Reading an Antibody Interface on a PTS EIIB Domain

The target is a PTS EIIB type-3 domain-containing protein from Bacillota, and the sequence used here may be one domain of it. EIIB domains belong to the phosphotransferase system, which bacteria use to take up sugars and phosphorylate them. All structures and binding outcomes below are computed; none has been measured.

Target sequence: MKILLACNLGMSTSLLVEKIKEEAKKKNIDAEVDAVPFDKVALSVNQTDILLLGPQVRYLVNKFKDQFGDKIPVIEAMNMSDYALLKADNILRDAMDLYNKKK

The binder is an antibody Fv with a heavy chain (HC) and a light chain (LC). Residues are numbered sequentially along each chain, so these are not standard antibody numbers.

Starting design: VH: QVHLVQSGSELKKPGASVKVSCKASGYSIADHRIKWVRQAPGQGLEWMGWISALFGQPAYAQGFTGRFVFSLDTSVDTAFLEISSLKTEDTGIYYCATYVSDDSGDGSGGGDGSTVWGRGTLVTVSS VL: QSVLTQPPSASGTPGQSVNISCSGSSSNILSNAVYWYQQLPGTAPKLLIYRNKFRQSGVPDRFSGSKSDTSASLAISGLRSEDEADYYCATWDSNGTNMLFGGGTKLTVL

Co-folded model of the target and the binder:
């Protein structure tokens, strides 16, 4: 499966991606994890199972659902506290909970 | 509830033009992609392309990059398909379609919405 | 000729199961998500399955999709007379901008 983070790229984004990869391995989840800037999301939507928006752009969630909801099963914003504190276990758990509710 | 209302059937001669409308009710098309699909009589579905106000220019499938023009009028929530220099092989039903998300507000993912199709516009090109 | 190959027809009896195949290539099905559409006689198409296996809202669980390598399959269990329709597989092209439809399969429920 593929997990894509859409946020402003920076040093903490790269670290968060690596921590999510580590949590996926610990939970025996076969996942690719990447991050892209918002203007590059459209290039990856065909391969994406879970799209996580940075919390500061939570207001864009519904626009992304309307644009890509027929392609991507899970589109959601990350929790602000979890994002800021790099709580990859919480981020992955919440994403997988949404994904596993899909029929 | 979201509906796509398409204009009525058209009977045209070869060489004429036609403009099919697709009016959205129940939502604004400004934030959505409007897709166009053709179906010739007794044939399968054929993807024509899509248009979105967010991206500024339409995407056309191969074979539809010439005589076919998509446009939007967001002031009346209407998408248009114009076909110029009509040929007899342009005869078919032209569908518009869109995806509308289910905004539950609880952080539900994509895919929980519904795909909405117009009922189709029959364009018949005959001498 | 369609890039995605489907059998032109399929049939079954009420209560049975049927599979409709969709064959593609490394440039489409292998790399891109598969979708399934149902078209009842005289109506617009309706999305059944998106992203290989997920059912659109309101689609019964007797419809299921799968993908393996360069092929995809739509399975319909517990066939009913109202399932008599044309079924199309589709995938996005490599850019993700345009959809490629299969040629369609006419399902008859005998």

In the model, the starting design sits on a patch rich in charge. The target offers lysines (K63, K65, K71, K102, K103) interspersed with acids (D49, D66, D70), along with P73 and the ring of Y99. From CDR-H1, HC D31 lies on target K63, while HC R33 and HC K35 form salt bridges with target D70. CDR-H3 runs along target K65 to D70 and reaches P73 and K102, largely through backbone hydrogen bonds. On the light chain, LC R51 reaches the target loop N46 to D49, and LC Y50 and LC F54 pack on target P73. Each step below makes one or two substitutions in the best design so far and compares the result with that design.

Step 1. The substitutions are HC D103->H + HC G109->E, both in CDR-H3. The pair scores level with the starting design, which stays the best design so far. HC D103 only grazes target N62; H103 packs on N62 and D66 and hydrogen-bonds to D66. HC G109 lies lightly against several residues around target P73, and E109 holds no steady contact. Elsewhere, HC Y99 and LC Y35 lose hydrogen bonds to the target backbone. A likely reading is that the new contacts at 103 are offset by these losses.

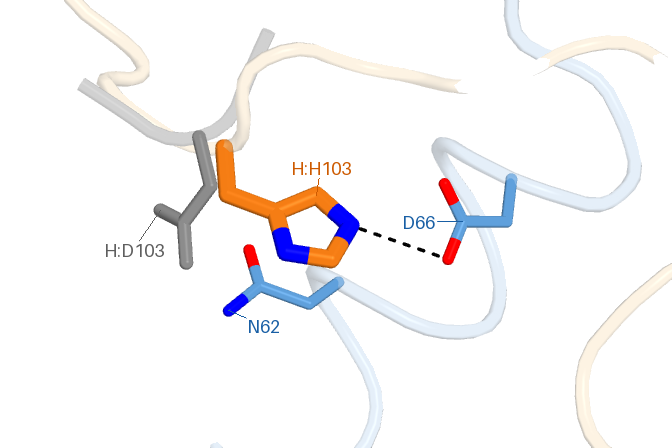
Close-up of HC D103->H with target N62 and D66; the old side chain is gray, the new one orange and the target's residues blue. Only one of the repeated predictions is pictured each time, with dashes for its possible hydrogen bonds; the description keeps to bonds found in a majority of the models.

Step 2. The substitutions are HC G107->S + HC G110->L, again in CDR-H3. This pair is also predicted to bind about as well as the best design so far, which is kept. HC G107 makes only light contact with target K65, E76 and L98, and S107 has no steady contact. HC G110 pairs backbone to backbone with target P73 and also bonds to K102 through its own backbone; L110 gives up both bonds and packs on target K101. Greasy contact with the lysine's carbon chain may make up for the lost hydrogen bonds.

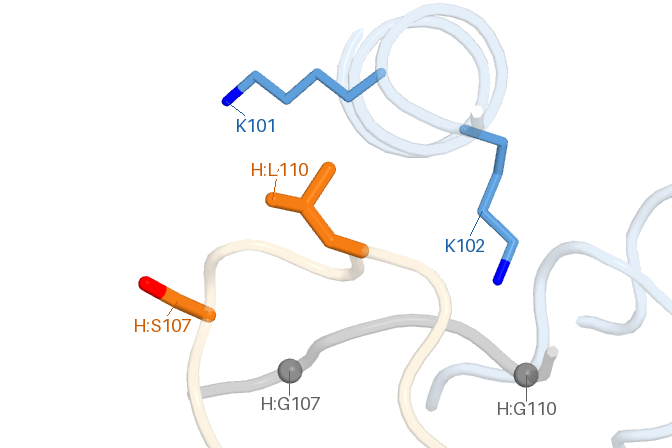
Close-up of HC G110->L and HC G107->S with target K101 and K102, the old binder laid onto the new pose.

Step 3. The substitutions are HC D31->I + HC Y99->M, in CDR-H1 and CDR-H3. Together they are predicted to impair binding, and the best design so far stands. HC D31 packs on target K63 and bonds to Q67 through its backbone. HC Y99 packs on target G69 and D70, and its side chain hydrogen-bonds to the backbone of G69. The model does not place the variant reliably, so its new contacts cannot be described. Both substitutions swap a polar or charged group for a greasy one on a polar surface, which may explain the loss, but the pair cannot be separated.

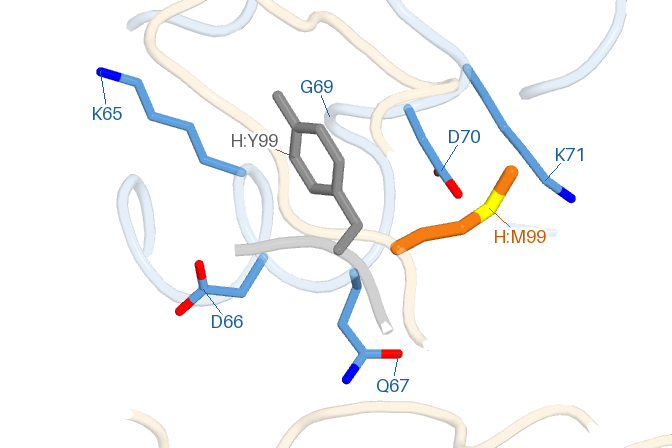
Close-up of HC Y99->M with target K65, D66, Q67, G69, D70 and K71, the variant laid onto the earlier design's pose.

Step 4. The substitution is LC K53->F, in CDR-L2. It is computed to be strongly favorable, and the variant becomes the best design so far. LC K53 has only slight contact with target Y99 and K103, whereas F53 packs on K103. The probable reason is charge: a lysine beside a target lysine is repelled, while a neutral ring can lie against it. The side-chain bonds from HC Y99 and LC Y35 to the target backbone disappear here too, so the predicted gain does not depend on them.

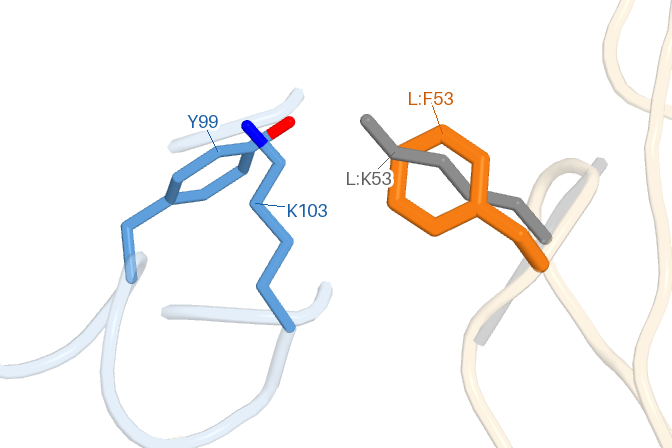
Close-up of LC K53->F with target Y99 and K103.

Step 5. The substitution is HC Y99->H, in CDR-H3. The variant scores below the best design so far, which is retained. HC Y99 packs on target D66, G69 and D70; H99 still covers G69 and D70 but no longer D66. The backbone pairings of HC G110 with target P73 and of HC G111 with target G69 are also lost. The smaller histidine ring may support this stretch of the interface less well than tyrosine.

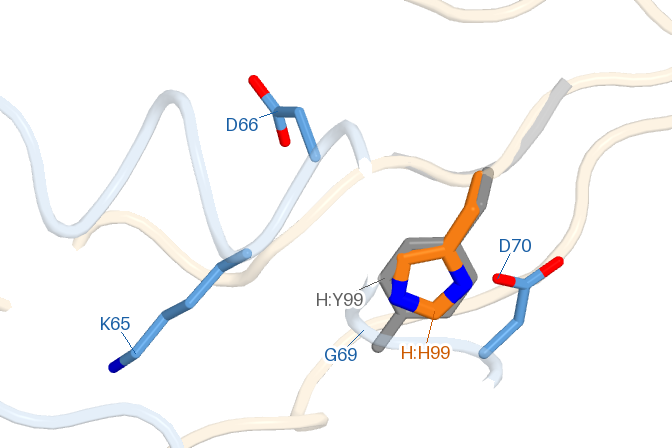
Close-up of HC Y99->H with target K65, D66, G69 and D70.

Step 6. The substitutions are HC D31->S + LC R51->W, in CDR-H1 and CDR-L2. The pair is predicted to impair binding severely, so nothing is carried forward. HC D31 forms a salt bridge with target K63. LC R51 forms one with target D49, and its side chain also hydrogen-bonds to the backbone of N46 and Q47. The variant's pose is too uncertain to read. Neither serine nor tryptophan can replace the lost charge, which is a plausible cause, though this step cannot say which substitution matters more.

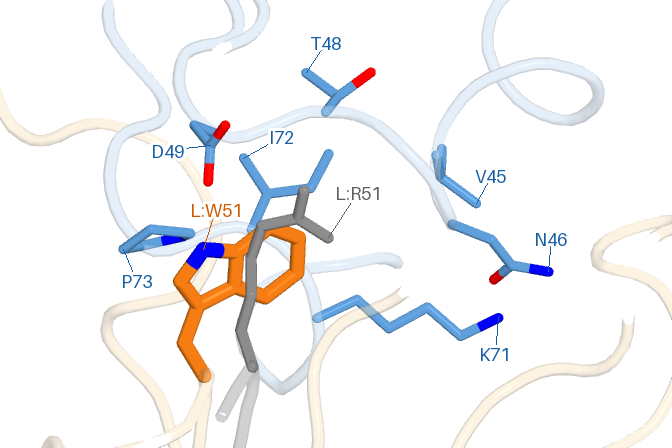
Close-up of LC R51->W with target V45, N46, T48, D49, K71, I72 and P73, the variant laid onto the earlier design's pose.

Step 7. The substitution is LC Y35->H, in CDR-L1. It is computed to be highly unfavorable, and the best design so far does not change. LC Y35 makes only light contact with target D70 and K71, and the model offers no trustworthy position for H35. Such a small contact does not account for so large a predicted loss, and the cause remains open.

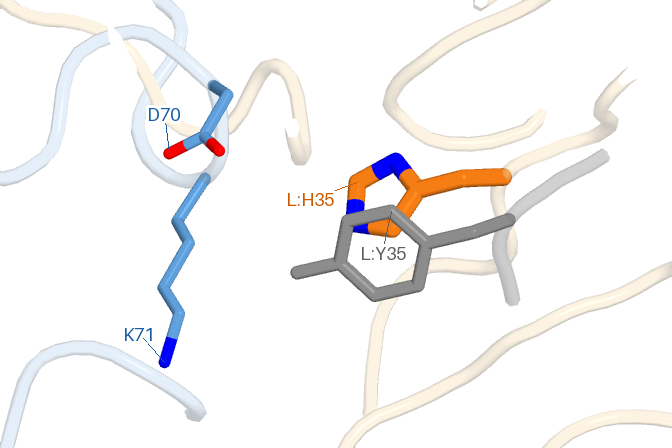
Close-up of LC Y35->H with target D70 and K71, the variant laid onto the earlier design's pose.

Step 8. The substitutions are HC Y99->S + LC Y50->P, in CDR-H3 and in the framework beside CDR-L2. The variant scores far below the best design so far, which is kept. HC Y99 packs on target D66, G69 and D70, and LC Y50 packs on target D70, K71 and P73. The variant has no dependable pose, but both substitutions remove an aromatic ring from the same neighborhood. That shared loss of packing surface is the simplest explanation, with the blame undivided.

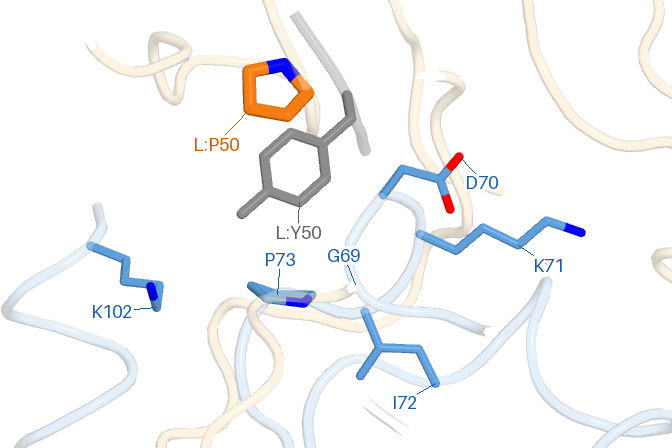
Close-up of LC Y50->P with target G69, D70, K71, I72, P73 and K102, the variant laid onto the earlier design's pose.

Step 9. The substitutions are HC G111->D + LC Y50->D, in CDR-H3 and the light-chain framework. They are predicted to weaken binding by a wide margin, and the best design so far remains. HC G111 pairs backbone to backbone with target G69, and LC Y50 packs on target D70, K71 and P73. How the variant would sit is unclear. At LC 50 the ring is lost and a negative charge arrives near target D70, so repulsion may contribute; the share due to HC G111->D is unknown.

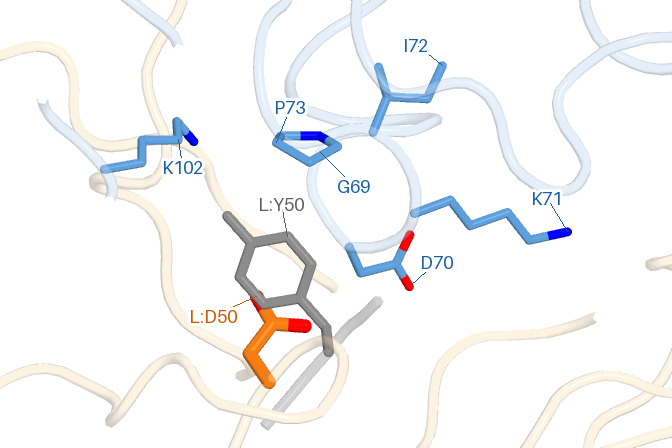
Close-up of LC Y50->D with target G69, D70, K71, I72, P73 and K102.

Step 10. The substitution is LC F53->Y, at the CDR-L2 position changed in step 4. It is predicted to impair binding, and F53 is kept. LC F53 packs on target K103. Y53 does the same and adds a hydrogen bond to target Y99, so on contacts alone it looks at least as good. The listed contacts do not explain the result; they only warn that an added hydrogen bond need not bring a predicted gain.

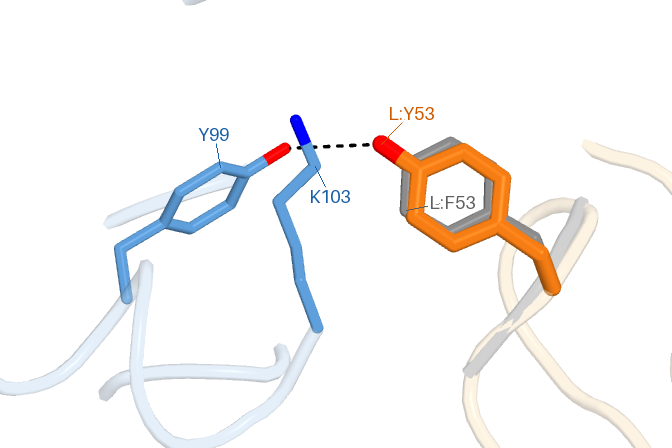
Close-up of LC F53->Y with target Y99 and K103.

Step 11. The substitution is HC S101->R, in CDR-H3. The variant scores above its parent and becomes the best design so far. HC S101 packs on target K65 and D66 and hydrogen-bonds to D66 through both backbone and side chain. R101 replaces those bonds with a salt bridge to D66 and extends its packing to N62. Opposite charge and longer reach probably account for the gain, even though HC Y99 and HC H32 lose contacts with D66.

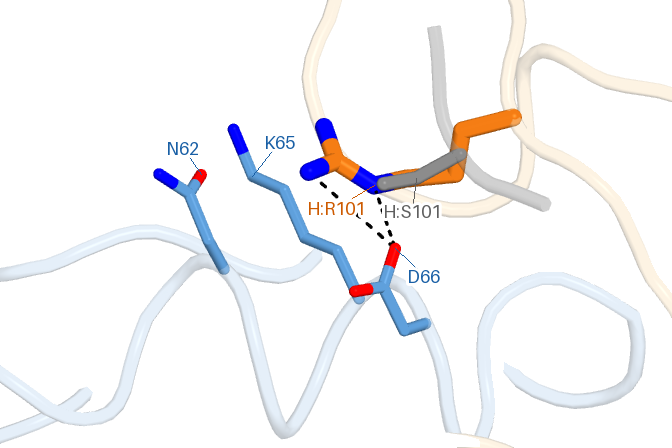
Close-up of HC S101->R with target N62, K65 and D66.

Step 12. The substitution is HC H32->R, in CDR-H1. Its predicted binding matches that of the best design so far, which is left as it was. HC H32 packs on target D66; R32 keeps that packing and adds a salt bridge. HC R101 already forms a salt bridge with D66, so a second positive charge on the same acid may add little.

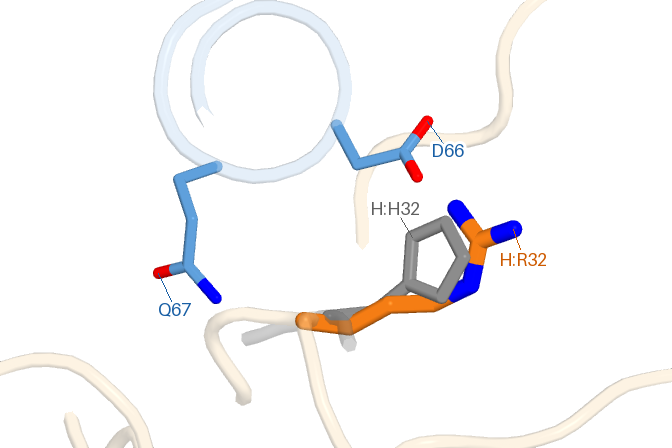
Close-up of HC H32->R with target D66 and Q67.

Step 13. The substitution is HC R101->Y, at the CDR-H3 position changed in step 11. It is computed to be unfavorable, and R101 stays. HC R101 packs on target N62 and K65 and forms a salt bridge with D66. Y101 loses the salt bridge and the reach to N62, while gaining a hydrogen bond to K65 and a backbone hydrogen bond to D66. Together with step 11, this suggests that positive charge opposite D66 is what suits the position.

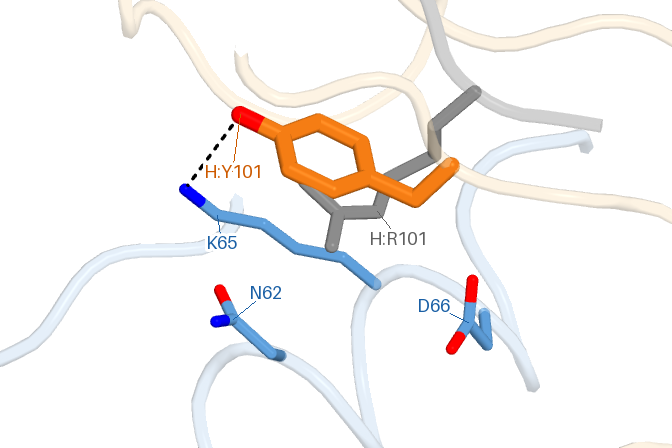
Close-up of HC R101->Y with target N62, K65 and D66.

Step 14. The substitution is HC D31->S, in CDR-H1, seen earlier as half of a pair. Alone, it leaves predicted binding essentially unchanged, and the best design so far keeps D31. HC D31 forms a salt bridge with target K63 and bonds to Q67 through its backbone. S31 loses the first and keeps the second, so the salt bridge appears to be worth little here. This also hints that LC R51->W caused most of the loss in step 6, although the surrounding design has since changed.

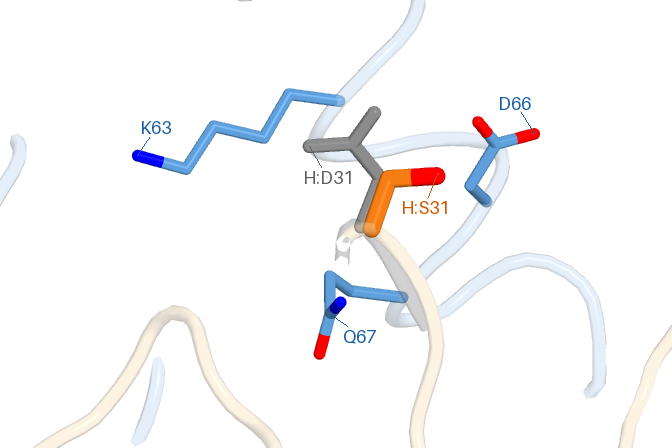
Close-up of HC D31->S with target K63, D66 and Q67.

Step 15. The substitutions are HC H32->R + LC R51->H, in CDR-H1 and CDR-L2. The pair is predicted to improve binding and becomes the best design so far. R32 again adds a salt bridge with target D66. LC R51 has a salt bridge with target D49 and side-chain bonds to the backbone of N46, Q47 and T48; H51 gives these up, hydrogen-bonds to D49 and to the backbone of K71, and still packs on D49 and P73. Since HC H32->R alone made no difference in step 12, the gain probably needs LC R51->H, alone or in combination. One possible reason is that the smaller polar ring still serves D49 while placing less positive charge near K71.

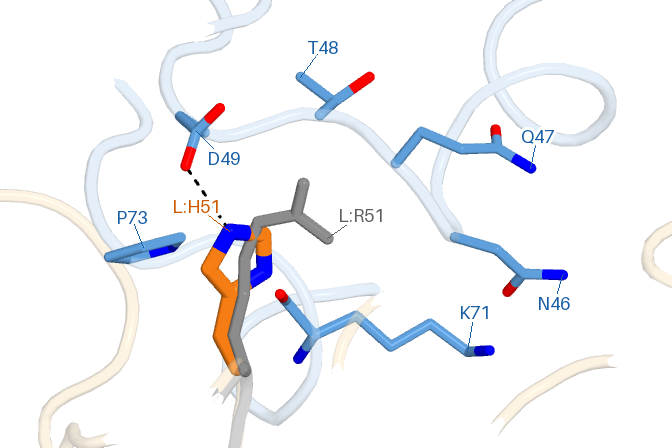
Close-up of LC R51->H with target N46, Q47, T48, D49, K71 and P73.

Step 16. The substitutions are HC P58->L + LC A33->P, in CDR-H2 and CDR-L1. The variant scores above the best design so far and takes its place. HC 58 has no steady target contact before or after. LC A33 only skims target N46, while P33 packs on N46 and Q47. Elsewhere, HC L54 gains packing on target F64 and HC F55 on F38, but HC R33 loses its salt bridge with D70. The extra nonpolar packing may outweigh that loss; the pair does not show which substitution is responsible.

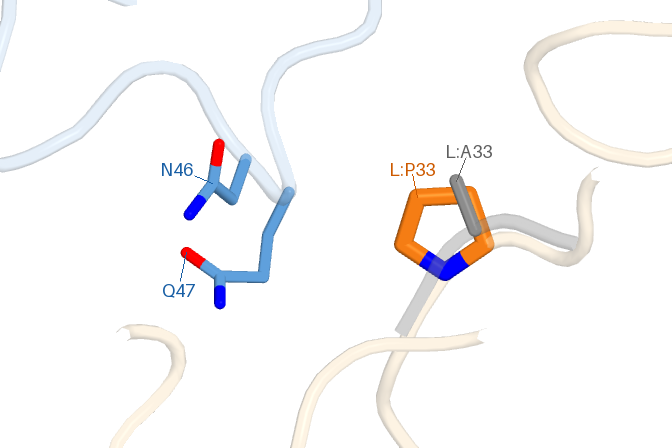
Close-up of LC A33->P with target N46 and Q47.

The last variant is the overall best, and it is predicted to bind far better than the starting design. It carries HC H32->R, HC P58->L, HC S101->R, LC A33->P, LC R51->H and LC K53->F.

Final design: VH: QVHLVQSGSELKKPGASVKVSCKASGYSIADRRIKWVRQAPGQGLEWMGWISALFGQLAYAQGFTGRFVFSLDTSVDTAFLEISSLKTEDTGIYYCATYVRDDSGDGSGGGDGSTVWGRGTLVTVSS VL: QSVLTQPPSASGTPGQSVNISCSGSSSNILSNPVYWYQQLPGTAPKLLIYHNFFRQSGVPDRFSGSKSDTSASLAISGLRSEDEADYYCATWDSNGTNMLFGGGTKLTVL

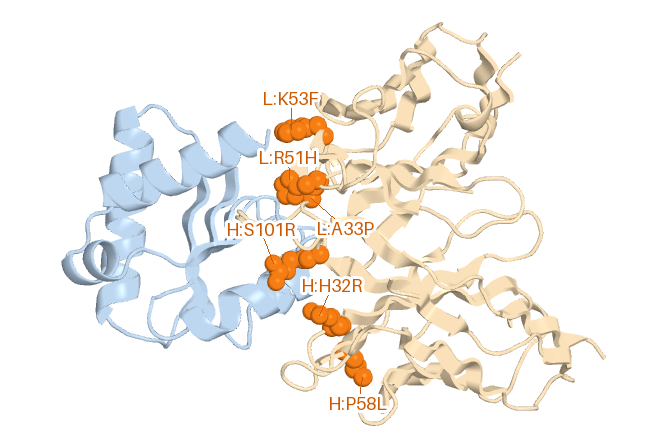
The whole final complex, with the target pale blue, the binder pale orange, and the side chains that differ from the start shown as orange spheres.

What does this target want from a binder? The predictions favor matching its charges one by one. Opposite target D66, HC 101 does best with arginine, ahead of serine and tyrosine. HC R32 can join it, but shows no gain alone. Near target K103, LC 53 favors phenylalanine over both lysine and tyrosine, so the position calls for a neutral, nonpolar ring. Near target D49, LC 51 accepts arginine or histidine, with histidine apparently better; tryptophan is best avoided, although it was tried only in a pair.

The predictions also favor keeping the tyrosines at the center. HC Y99 loses to histidine directly, and to methionine and serine in pairs. LC Y50 fares badly as proline or aspartate, again only in pairs. LC Y35 should stay, though its contacts do not show why. Proline at LC 33 and leucine at HC 58 are favored together, with their separate shares unknown.

Other places are more forgiving. HC D31 tolerates serine, and the CDR-H3 pairs at 103 with 109 and at 107 with 110 leave the prediction level. HC G111->D is a risk, but an unproven one. The broader lesson is to judge a contact by what it replaces: several substitutions here gain a hydrogen bond or salt bridge without any predicted benefit.